# Reading side-chain changes in a minibinder for a superoxide dismutase

The target is a superoxide dismutase from a Saprospiraceae bacterium, possibly one domain of it: MKSQLMFFLFTLLMVTNACEPKNTAKSSGSDTLQLNNGEKWEVNEEMMPYLKGMQGALLSYDVAEGDYTMLAETLHGYNKKLIKSCTMDGKSHDQLHVWLHPYLELTDALSKAKTADDAAQIVLKIKSSFETFNQHFQ

The starting binder has 70 residues: VDAFLSLIQIFLRFAADNDDDDDDDDKSRKILTAYIAAMRMYYRMKQGDADEETPRDARDKLWDAFKALL

The two are predicted to dock like this:
């Protein structure tokens, strides 16, 4: 049958690729944040007020008594503006996406948090996400 | 990947069309939520499919579509 022949040829191709050792480091590097030859990736200037606004909101947020629903709404507003203002391209844009997707998931999770304890854990993760951002972007 | 992108683009278009008379903040919240879900599905498909036949192109098309709706 043609399907079995194609499956057999596809399997043979996979074995051929396995015989050629590949730099799995490049695959690992593709899925994790990297530096630009030891330097941080530059964001465009229009993004900076919103990045500062996000971090300012996180810094002023009281984990014990803060309104995490209000924080989630504030971050949503900044997330919208950050994305609209982004003109990054090339490798710096690739690296932004590596950081951005997990960050957006965290802010979405914060907006859906049901208890202050859950919200506090998510806020800690969001703060850690910005520590990572500041280590890789400027 | 192409079927995934087509589904996401249709969903994003419905979200924008169905929300044109409402609060801009509520519209953008729905669009962003849909984008986050779409990107989660994109990364799941990328991990499940070891062949990387233009995953960056699909990501960039989704990004452009999302920005156009905001």
């Amino acid at each position: 049958m043609k399907s079995q022949l194609m499956f057999f040829l596809f399997t043979l191709l996979m074995v051929t690729n396995a015989c050629e050792p590949k730099n799995t480091a490049k695959s690992s590097g593709s899925d994790t944040l990297q530096l630009n030859n030891g330097e941080k990736w530059e964001v465009n200037e229009e993004m900076m007020p919103y990045l500062k606004g996000m971090q300012g909101a996180l810094l002023s947020y009281d984990v014990a008594e803060g309104d995490y629903t209000m924080l989630a709404e504030t971050l949503h507003g900044y997330n919208k503006k950050l994305i609209k203002s982004c003109t990054m391209d090339g490798k710096s844009h690739d690296q932004l996406h590596v950081w951005l997707h997990p960050y957006l998931e965290l802010t979405d999770a914060l907006s859906k948090a049901k208890t202050a304890d859950d919200a506090a854990q998510i806020v800690l993760k969001i703060k850690s996400s910005f520590e990572t951002f500041n280590q890789h972007f400027q | 990947v192409d079927a995934f992108l087509s589904l996401i683009q249709i969903f994003l278009r419905f979200a924008a069309d169905n929300d044109d008379d409402d609060d801009d903040d509520d519209k953008s919240r729905k669009i962003l939520t849909a984008y986050i879900a779409a990107m989660r599905m994109y990364y799941r498909m990328k991990q499940g499919d070891a062949d990387e036949e233009t995953p960056r192109d699909a990501r960039d098309k989704l990004w452009d579509a999302f920005k156009a709706l905001l």

The site is largely helical. It offers hydrophobic side chains (Ile83, Leu100, Leu104), histidines (His76, His93, His97, His101), acids (Asp94, Glu105, Asp108) and lysines (Lys80, Lys84). The binder meets it mainly with helix 2, including positions 25 to 47, and helix 3, including positions 56 to 67.

Every structure and binding effect here comes from computation, not experiment. Each mutant is compared with the working design, the best so far, and its changes are carried forward only if it takes over that role.

## Asp25Ser + Thr33Arg

Problem: Should I worry that Asp25Ser + Thr33Arg might wreck binding?

Solution: No, predicted binding improves, and this becomes the working design. Thr33 only grazes the target's Asp108. The longer, positive Arg33 forms a salt bridge with it, hydrogen-bonds to Ser111 and packs against Lys112 despite their like charges. Ser25 gives up a faint contact with the target's His76. Arginine is the likelier contributor, though neither change is tested alone.

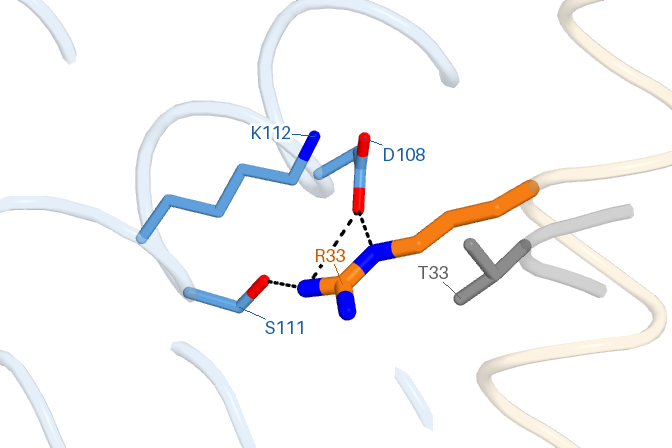
Thr33Arg is shown with the old side chain in gray, the new one in orange, and the target's Asp108, Ser111 and Lys112 in blue. These views use one predicted model apiece and draw its polar contacts as dashes; only those that persist from model to model count as bonds in the text.

## Arg29Lys + Gln47Met + Arg59Gln

Problem: Can I order Arg29Lys + Gln47Met + Arg59Gln without losing binding?

Solution: No, binding is predicted to drop. Lys29 trades a hydrogen bond to the target's Ser111 for a salt bridge with Glu73, and position 47 makes no lasting contact either way. Neutral Gln59 still rests on the target's His97 but loses the salt bridge with Asp94, a plausible cost.

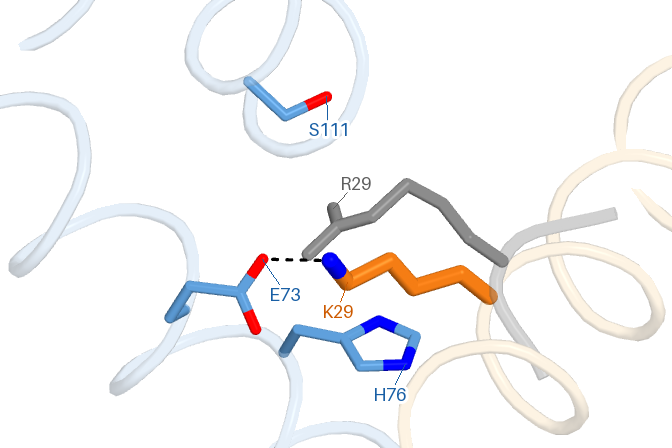
Arg29Lys is shown with the target's Glu73, His76 and Ser111.

## Ser28Ala + Arg33His + Arg59Asp

Problem: True or false: Ser28Ala + Arg33His + Arg59Asp would outperform the working design.

Solution: False, it is predicted to do far worse, with no reliable pose to inspect. Alanine lacks the hydroxyl that bonds to the target's His76, histidine is a shorter, mostly neutral partner for its Asp108, and aspartate could repel its Asp94.

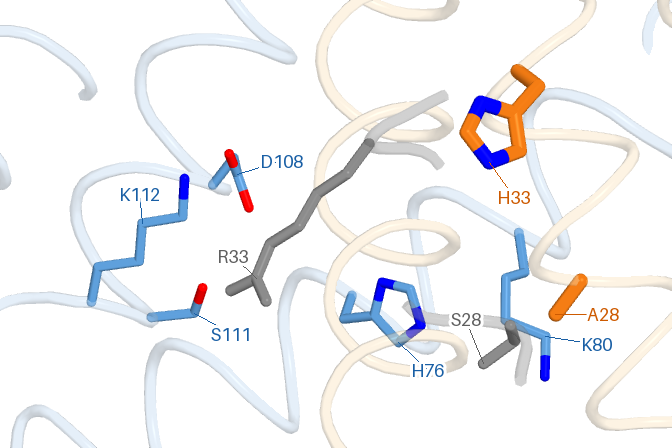
Arg33His and Ser28Ala, laid onto the earlier pose, appear with the target's His76, Lys80, Asp108, Ser111 and Lys112.

## Phe66Val + Leu70Glu

Problem: Phe66Val + Leu70Glu: keep or toss?

Solution: Toss; modelled binding is far worse and the pose is uncertain. Phe66 and the terminal Leu70 both cover the target's Ile83, with Leu70 also lying against Lys80 and Lys84. A smaller valine and a charged glutamate probably strip that hydrophobic cover, even though glutamate might seem suited to the lysines.

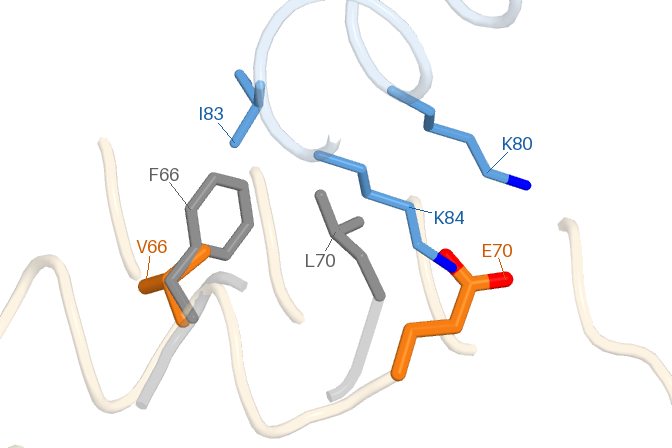
Leu70Glu and Phe66Val, laid onto the earlier pose, appear with the target's Lys80, Ile83 and Lys84.

## Ser28Gln + Tyr35Arg

Problem: Would Ser28Gln + Tyr35Arg hurt how this binder sticks?

Solution: Yes, it is predicted to hurt badly, and no convincing pose emerges. Little Ser28 sits against the target's His76 and Lys80, where glutamine may not fit. Arg35 replaces a ring that packs on the target's Leu104 with a charge that presumably suits it poorly.

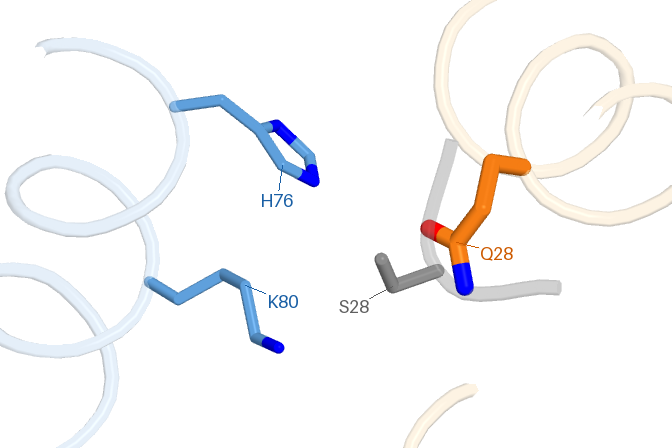
Ser28Gln, laid onto the earlier pose, appears with the target's His76 and Lys80.

## Arg29Met + Arg33Leu

Problem: Is there reason to fear that Arg29Met + Arg33Leu ruins binding?

Solution: Yes, predicted binding falls steeply, leaving no dependable pose. Both arginines hydrogen-bond to the target's Ser111, and Arg33 also pairs with its Asp108. Hydrophobic replacements can supply neither interaction, which may explain the fall.

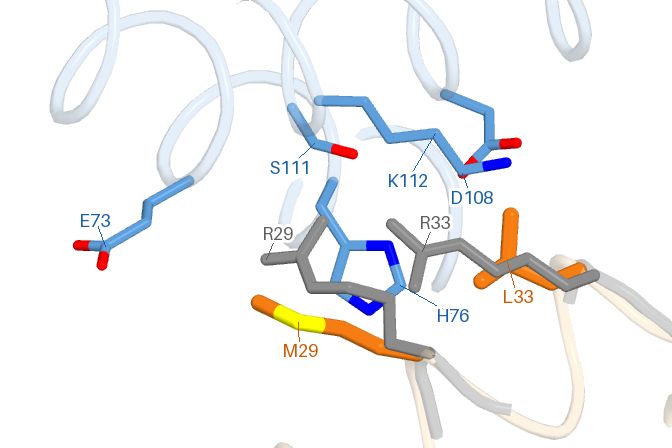
Arg33Leu and Arg29Met, laid onto the earlier pose, appear with the target's Glu73, His76, Asp108, Ser111 and Lys112.

## Ser28Ala + Arg33Leu + Leu70Ile

Problem: Is Ser28Ala + Arg33Leu + Leu70Ile safe to order, as far as binding goes?

Solution: No, binding is expected to drop sharply, and the model cannot place the binder confidently. The side chains that bond to the target's His76, Ser111 and Asp108 are replaced together. Ile70 stays hydrophobic but branches differently, and its share of the loss is unknown.

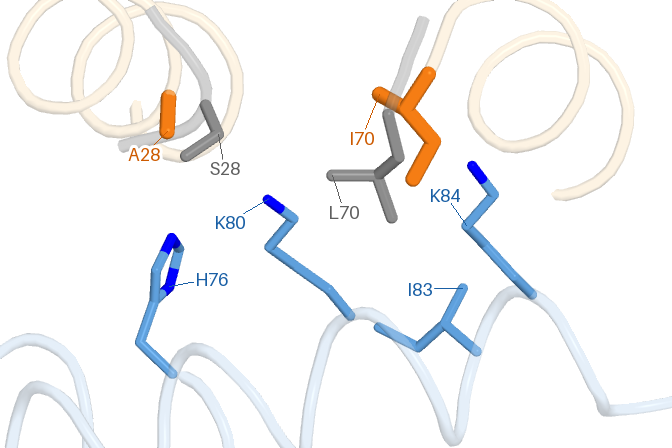
Leu70Ile and Ser28Ala, laid onto the earlier pose, appear with the target's His76, Lys80, Ile83 and Lys84.

## Leu5Lys + Leu32Met + Tyr43Phe

Problem: True or false: Leu5Lys + Leu32Met + Tyr43Phe would beat the working design.

Solution: True, it is predicted to bind better and becomes the working design. Flexible Met32 keeps leucine's contacts with the target's His76 and Leu104 and also reaches Ile83, plausibly filling that patch better. Phe43 stays on the target's His101 but drops a hydrogen bond to the His97 backbone. Position 5, in helix 1, has no steady target contact. The binder's Arg29 also gains a salt bridge with the target's Glu73.

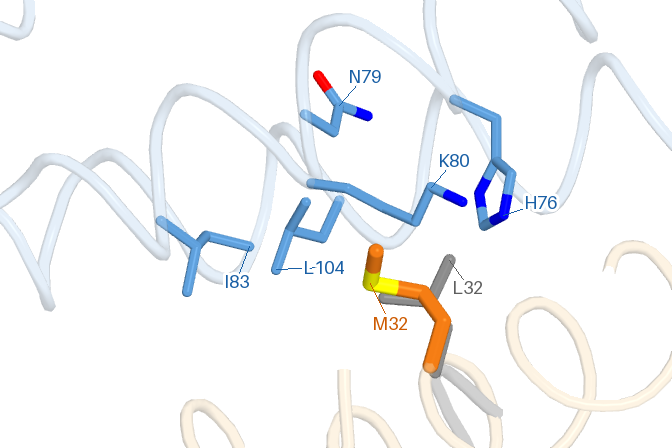
Leu32Met is shown with the target's His76, Asn79, Lys80, Ile83 and Leu104.

## Arg33Leu + Phe43Tyr

Problem: Should Arg33Leu + Phe43Tyr be kept or tossed?

Solution: Toss it; predicted binding worsens. Leu33 still touches the target's Asp108 but loses the salt bridge and the contacts with Ser111 and Lys112. The binder's Arg29 also lets go of the target's Glu73. Tyr43 restores its hydrogen bond to the target's His97 backbone, apparently too little to compensate.

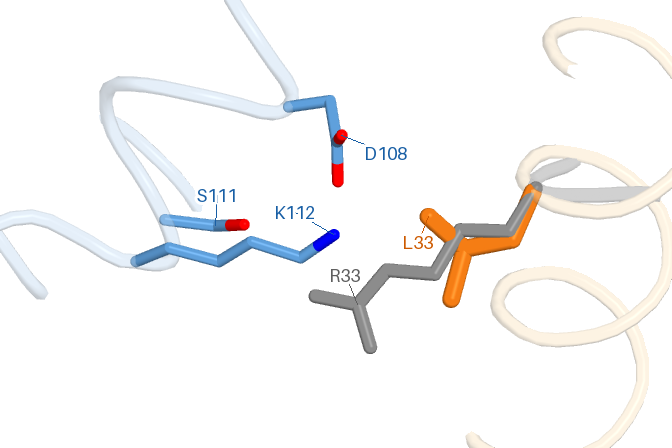
Arg33Leu is shown with the target's Asp108, Ser111 and Lys112.

## Arg29Ile + Arg33Glu + Arg59Asn

Problem: Would Arg29Ile + Arg33Glu + Arg59Asn weaken the binder's hold?

Solution: Yes, severely, according to the prediction. Salt bridges to the target's Glu73, Asp108 and Asp94 all vanish. Glu33 pairs with the target's Lys112 but brings negative charge beside Asp108, while Asn59 hydrogen-bonds to the target's His97. These new bonds seem a poor exchange for matching the site's acids.

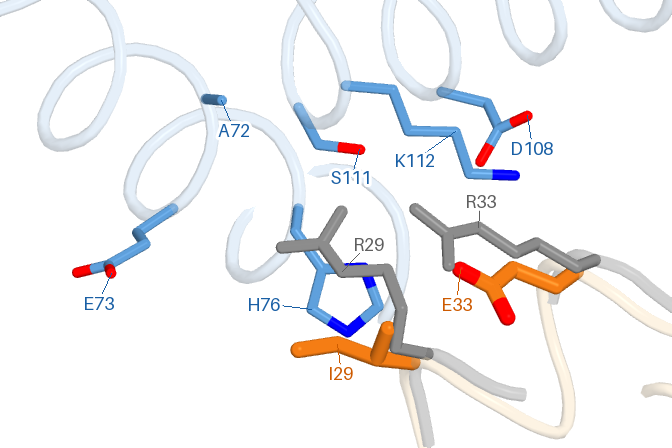
Arg33Glu and Arg29Ile are shown with the target's Glu73, His76, Asp108, Ser111 and Lys112.

## Arg29Lys + Arg40Ser + Arg59Tyr

Problem: I'm worried Arg29Lys + Arg40Ser + Arg59Tyr might wreck binding. Should I be?

Solution: Yes, binding is predicted to be far worse. Lys29 preserves arginine's contacts. Ser40 and the backbone of the binder's Ile36 gain hydrogen bonds to the target's His101, and Tyr59 settles against its His93 and His97. However, the salt bridges to the target's Glu105 and Asp94 are gone, and they probably matter more.

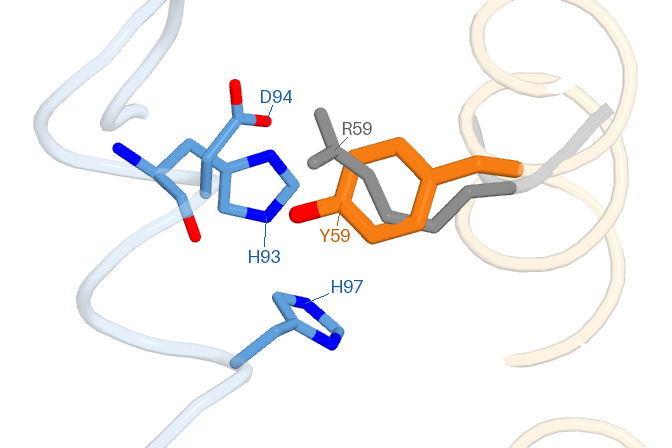
Arg59Tyr is shown with the target's His93, Asp94 and His97.

## Ile36Asp + Phe66Leu

Problem: Can I order Ile36Asp + Phe66Leu and count on binding holding up?

Solution: No, modelled binding declines. Ile36 packs against the target's Leu104, Glu105 and Asp108, whereas Asp36 loses that packing and sets like charge near Asp108. The binder's Arg29 loses its salt bridge too. Leu66 still covers the target's Ile83, so aspartate is the stronger suspect.

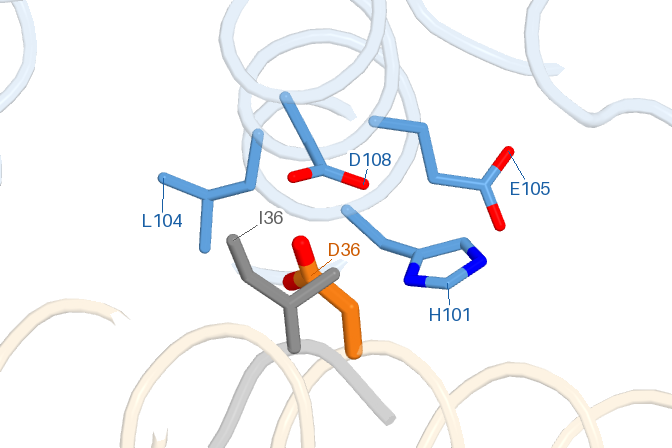
Ile36Asp is shown with the target's His101, Leu104, Glu105 and Asp108.

## Met39Leu + Asp49Thr

Problem: True or false: Met39Leu + Asp49Thr would bind better than the working design.

Solution: True, by a wide predicted margin, and it becomes the working design. Met39 packs on the target's His101, while branched Leu39 contacts both His101 and His97. The binder's Tyr35 moves from the target's Leu104 to pack and hydrogen-bond with His97, and the binder's Ile36 backbone bonds to His101.

This closer fit around the histidines seems to outweigh losing Arg29's salt bridge and Arg59's packing on the target's Asp94. Loop position 49 has no steady target contact, but an indirect contribution cannot be excluded.

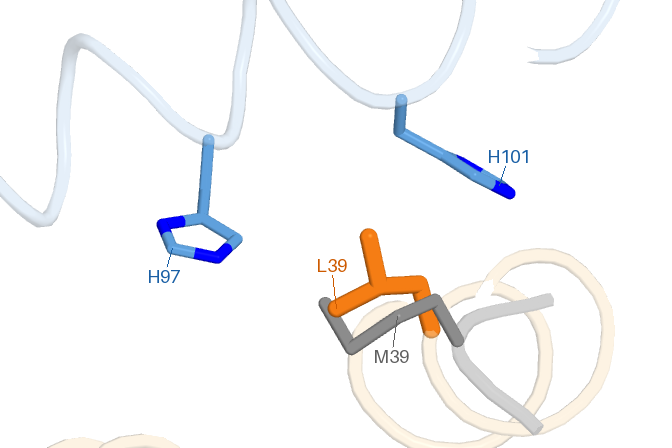
Met39Leu is shown with the target's His97 and His101.

## Arg40Glu + Gln47Arg

Problem: For binding, is Arg40Glu + Gln47Arg one to keep or toss?

Solution: Toss; predicted binding is far worse. Glu40 touches the target's His101 but turns a salt bridge with Glu105 into a likely repulsion. Position 47 only brushes the target before and after. The binder's Tyr35, Ile36 and Arg56 also lose some packing.

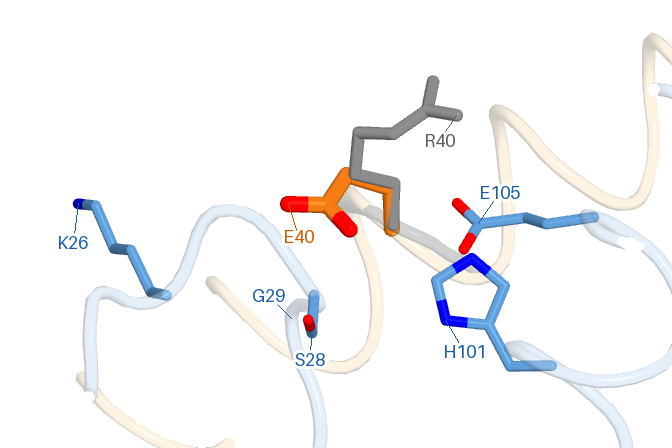
Arg40Glu is shown with the target's Lys26, Ser28, Gly29, His101 and Glu105.

## Arg29Leu + Gln47Arg

Problem: Would Arg29Leu + Gln47Arg harm binding?

Solution: Yes, the predicted harm is large. Leu29 keeps contact with the target's His76 but no longer reaches Ser111, and Arg47 stays peripheral. The pose shifts: the binder's Tyr35 and Leu39 stop packing on the target's His97, and the backbone bond from its Ile36 to the target's His101 breaks.

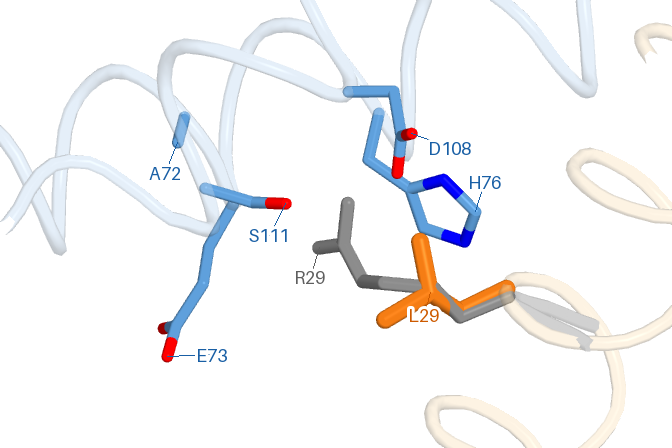
Arg29Leu is shown with the target's Ala72, Glu73, His76, Asp108 and Ser111.

## Phe11Tyr + Asn18His + Arg29Leu

Problem: Should I be nervous about binding with Phe11Tyr + Asn18His + Arg29Leu?

Solution: Yes, predicted binding worsens greatly. Positions 11, in helix 1, and 18, in a loop, make no steady target contact. Leu29 again misses the target's Ser111, and the binder's Tyr35 and Ile36 lose their hydrogen bonds to the target's histidines. Similar losses with different companion changes suggest that Arg29 helps seat helix 2.

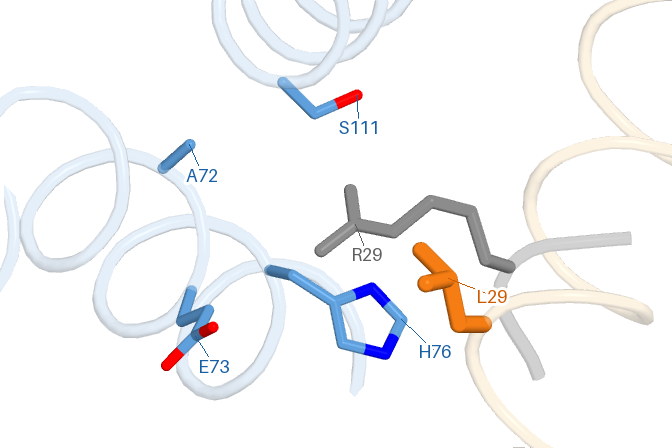
Arg29Leu is shown with the target's Ala72, Glu73, His76 and Ser111.

## Asn18His + Arg40Glu

Problem: Could I order Asn18His + Arg40Glu without sacrificing binding?

Solution: No, a large drop is predicted. His18 stays clear of the target, while Glu40 again faces the target's Glu105 with like charge. The binder's Arg56 and Leu70 also lose some packing. Charge reversal at position 40 is the likeliest cause, though it is never tested alone.

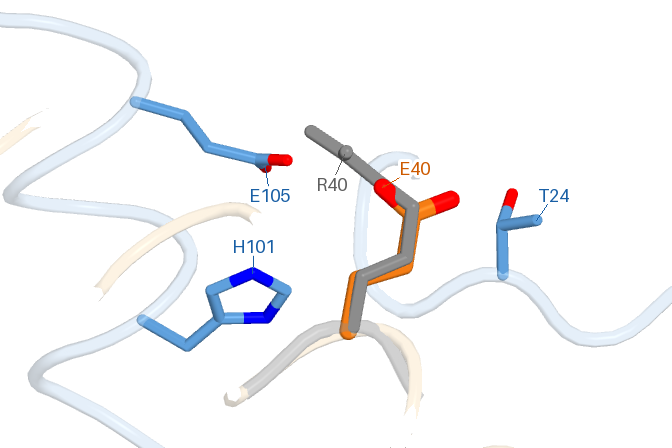
Arg40Glu is shown with the target's Thr24, His101 and Glu105.

## Ile36Asn + Phe43Asp + Gln47Asn

Problem: True or false: Ile36Asn + Phe43Asp + Gln47Asn would outdo the working design.

Solution: False, it is predicted to fall far short. Asn36 retains only the contact with the target's Glu105. Phe43 covers the target's Ser30, His97, Val98 and His101, but Asp43 merely skims His101. Asn47 loses a marginal contact, and the binder's Met32 slips off the target's Ile83 and Leu104. Small polar side chains seem unable to replace this hydrophobic packing.

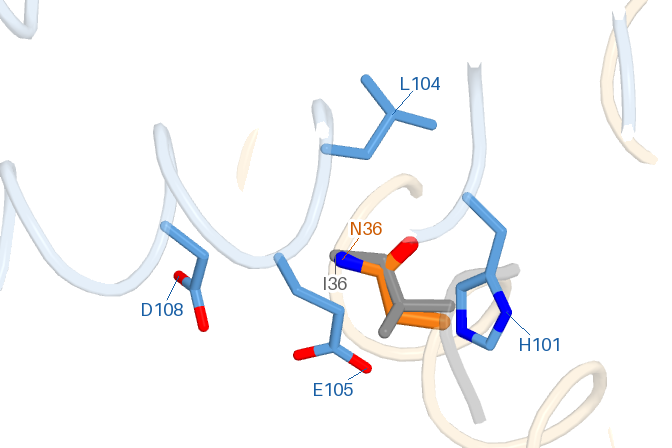
Ile36Asn is shown with the target's His101, Leu104, Glu105 and Asp108.

## The resulting design

The best design carries Leu5Lys + Asp25Ser + Leu32Met + Thr33Arg + Met39Leu + Tyr43Phe + Asp49Thr. It is predicted to bind far better than the start, with a confidently modelled interface.

Its sequence is: VDAFKSLIQIFLRFAADNDDDDDDSDKSRKIMRAYIAALRMYFRMKQGTADEETPRDARDKLWDAFKALL

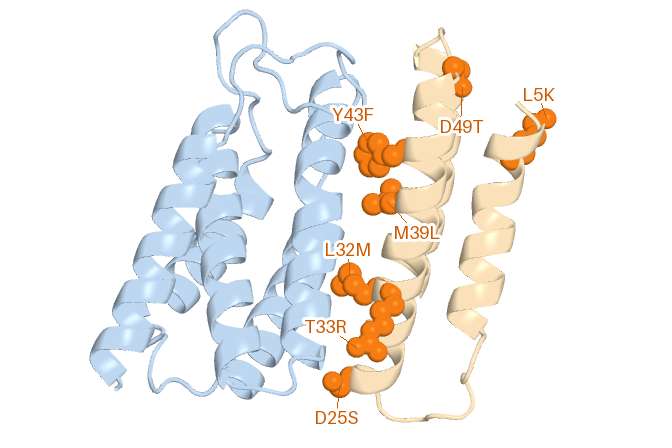
The whole final complex shows the target in pale blue, the binder in pale orange and side chains that differ from the start as orange spheres.

## What this target wants

The predictions favor positive side chains facing the target's acids: binder Arg33 for Asp108, Arg40 for Glu105, and Arg56 and Arg59 for Asp94. They also favor Arg29 reaching across the target's His76 and Ser111, with small, polar Ser28 bonding to His76.

Between these, they favor close hydrophobic and aromatic packing. The binder's Met32 and Ile36 cover the target's Leu104, while its Tyr35, Leu39 and Phe43 gather around the target's His97 and His101. The binder's Trp63, Phe66, Lys67 and Leu70 surround the target's Ile83. Arg56, Trp63 and Lys67 are never varied, so their case rests on modelled contacts alone.

The predictions disfavor acids at binder positions 33, 36, 40 and 59, trading salt bridges for neutral hydrogen bonds, and putting polar or charged side chains in place of hydrophobic packing. Because every mutant combines changes, these preferences are inferences from recurring patterns.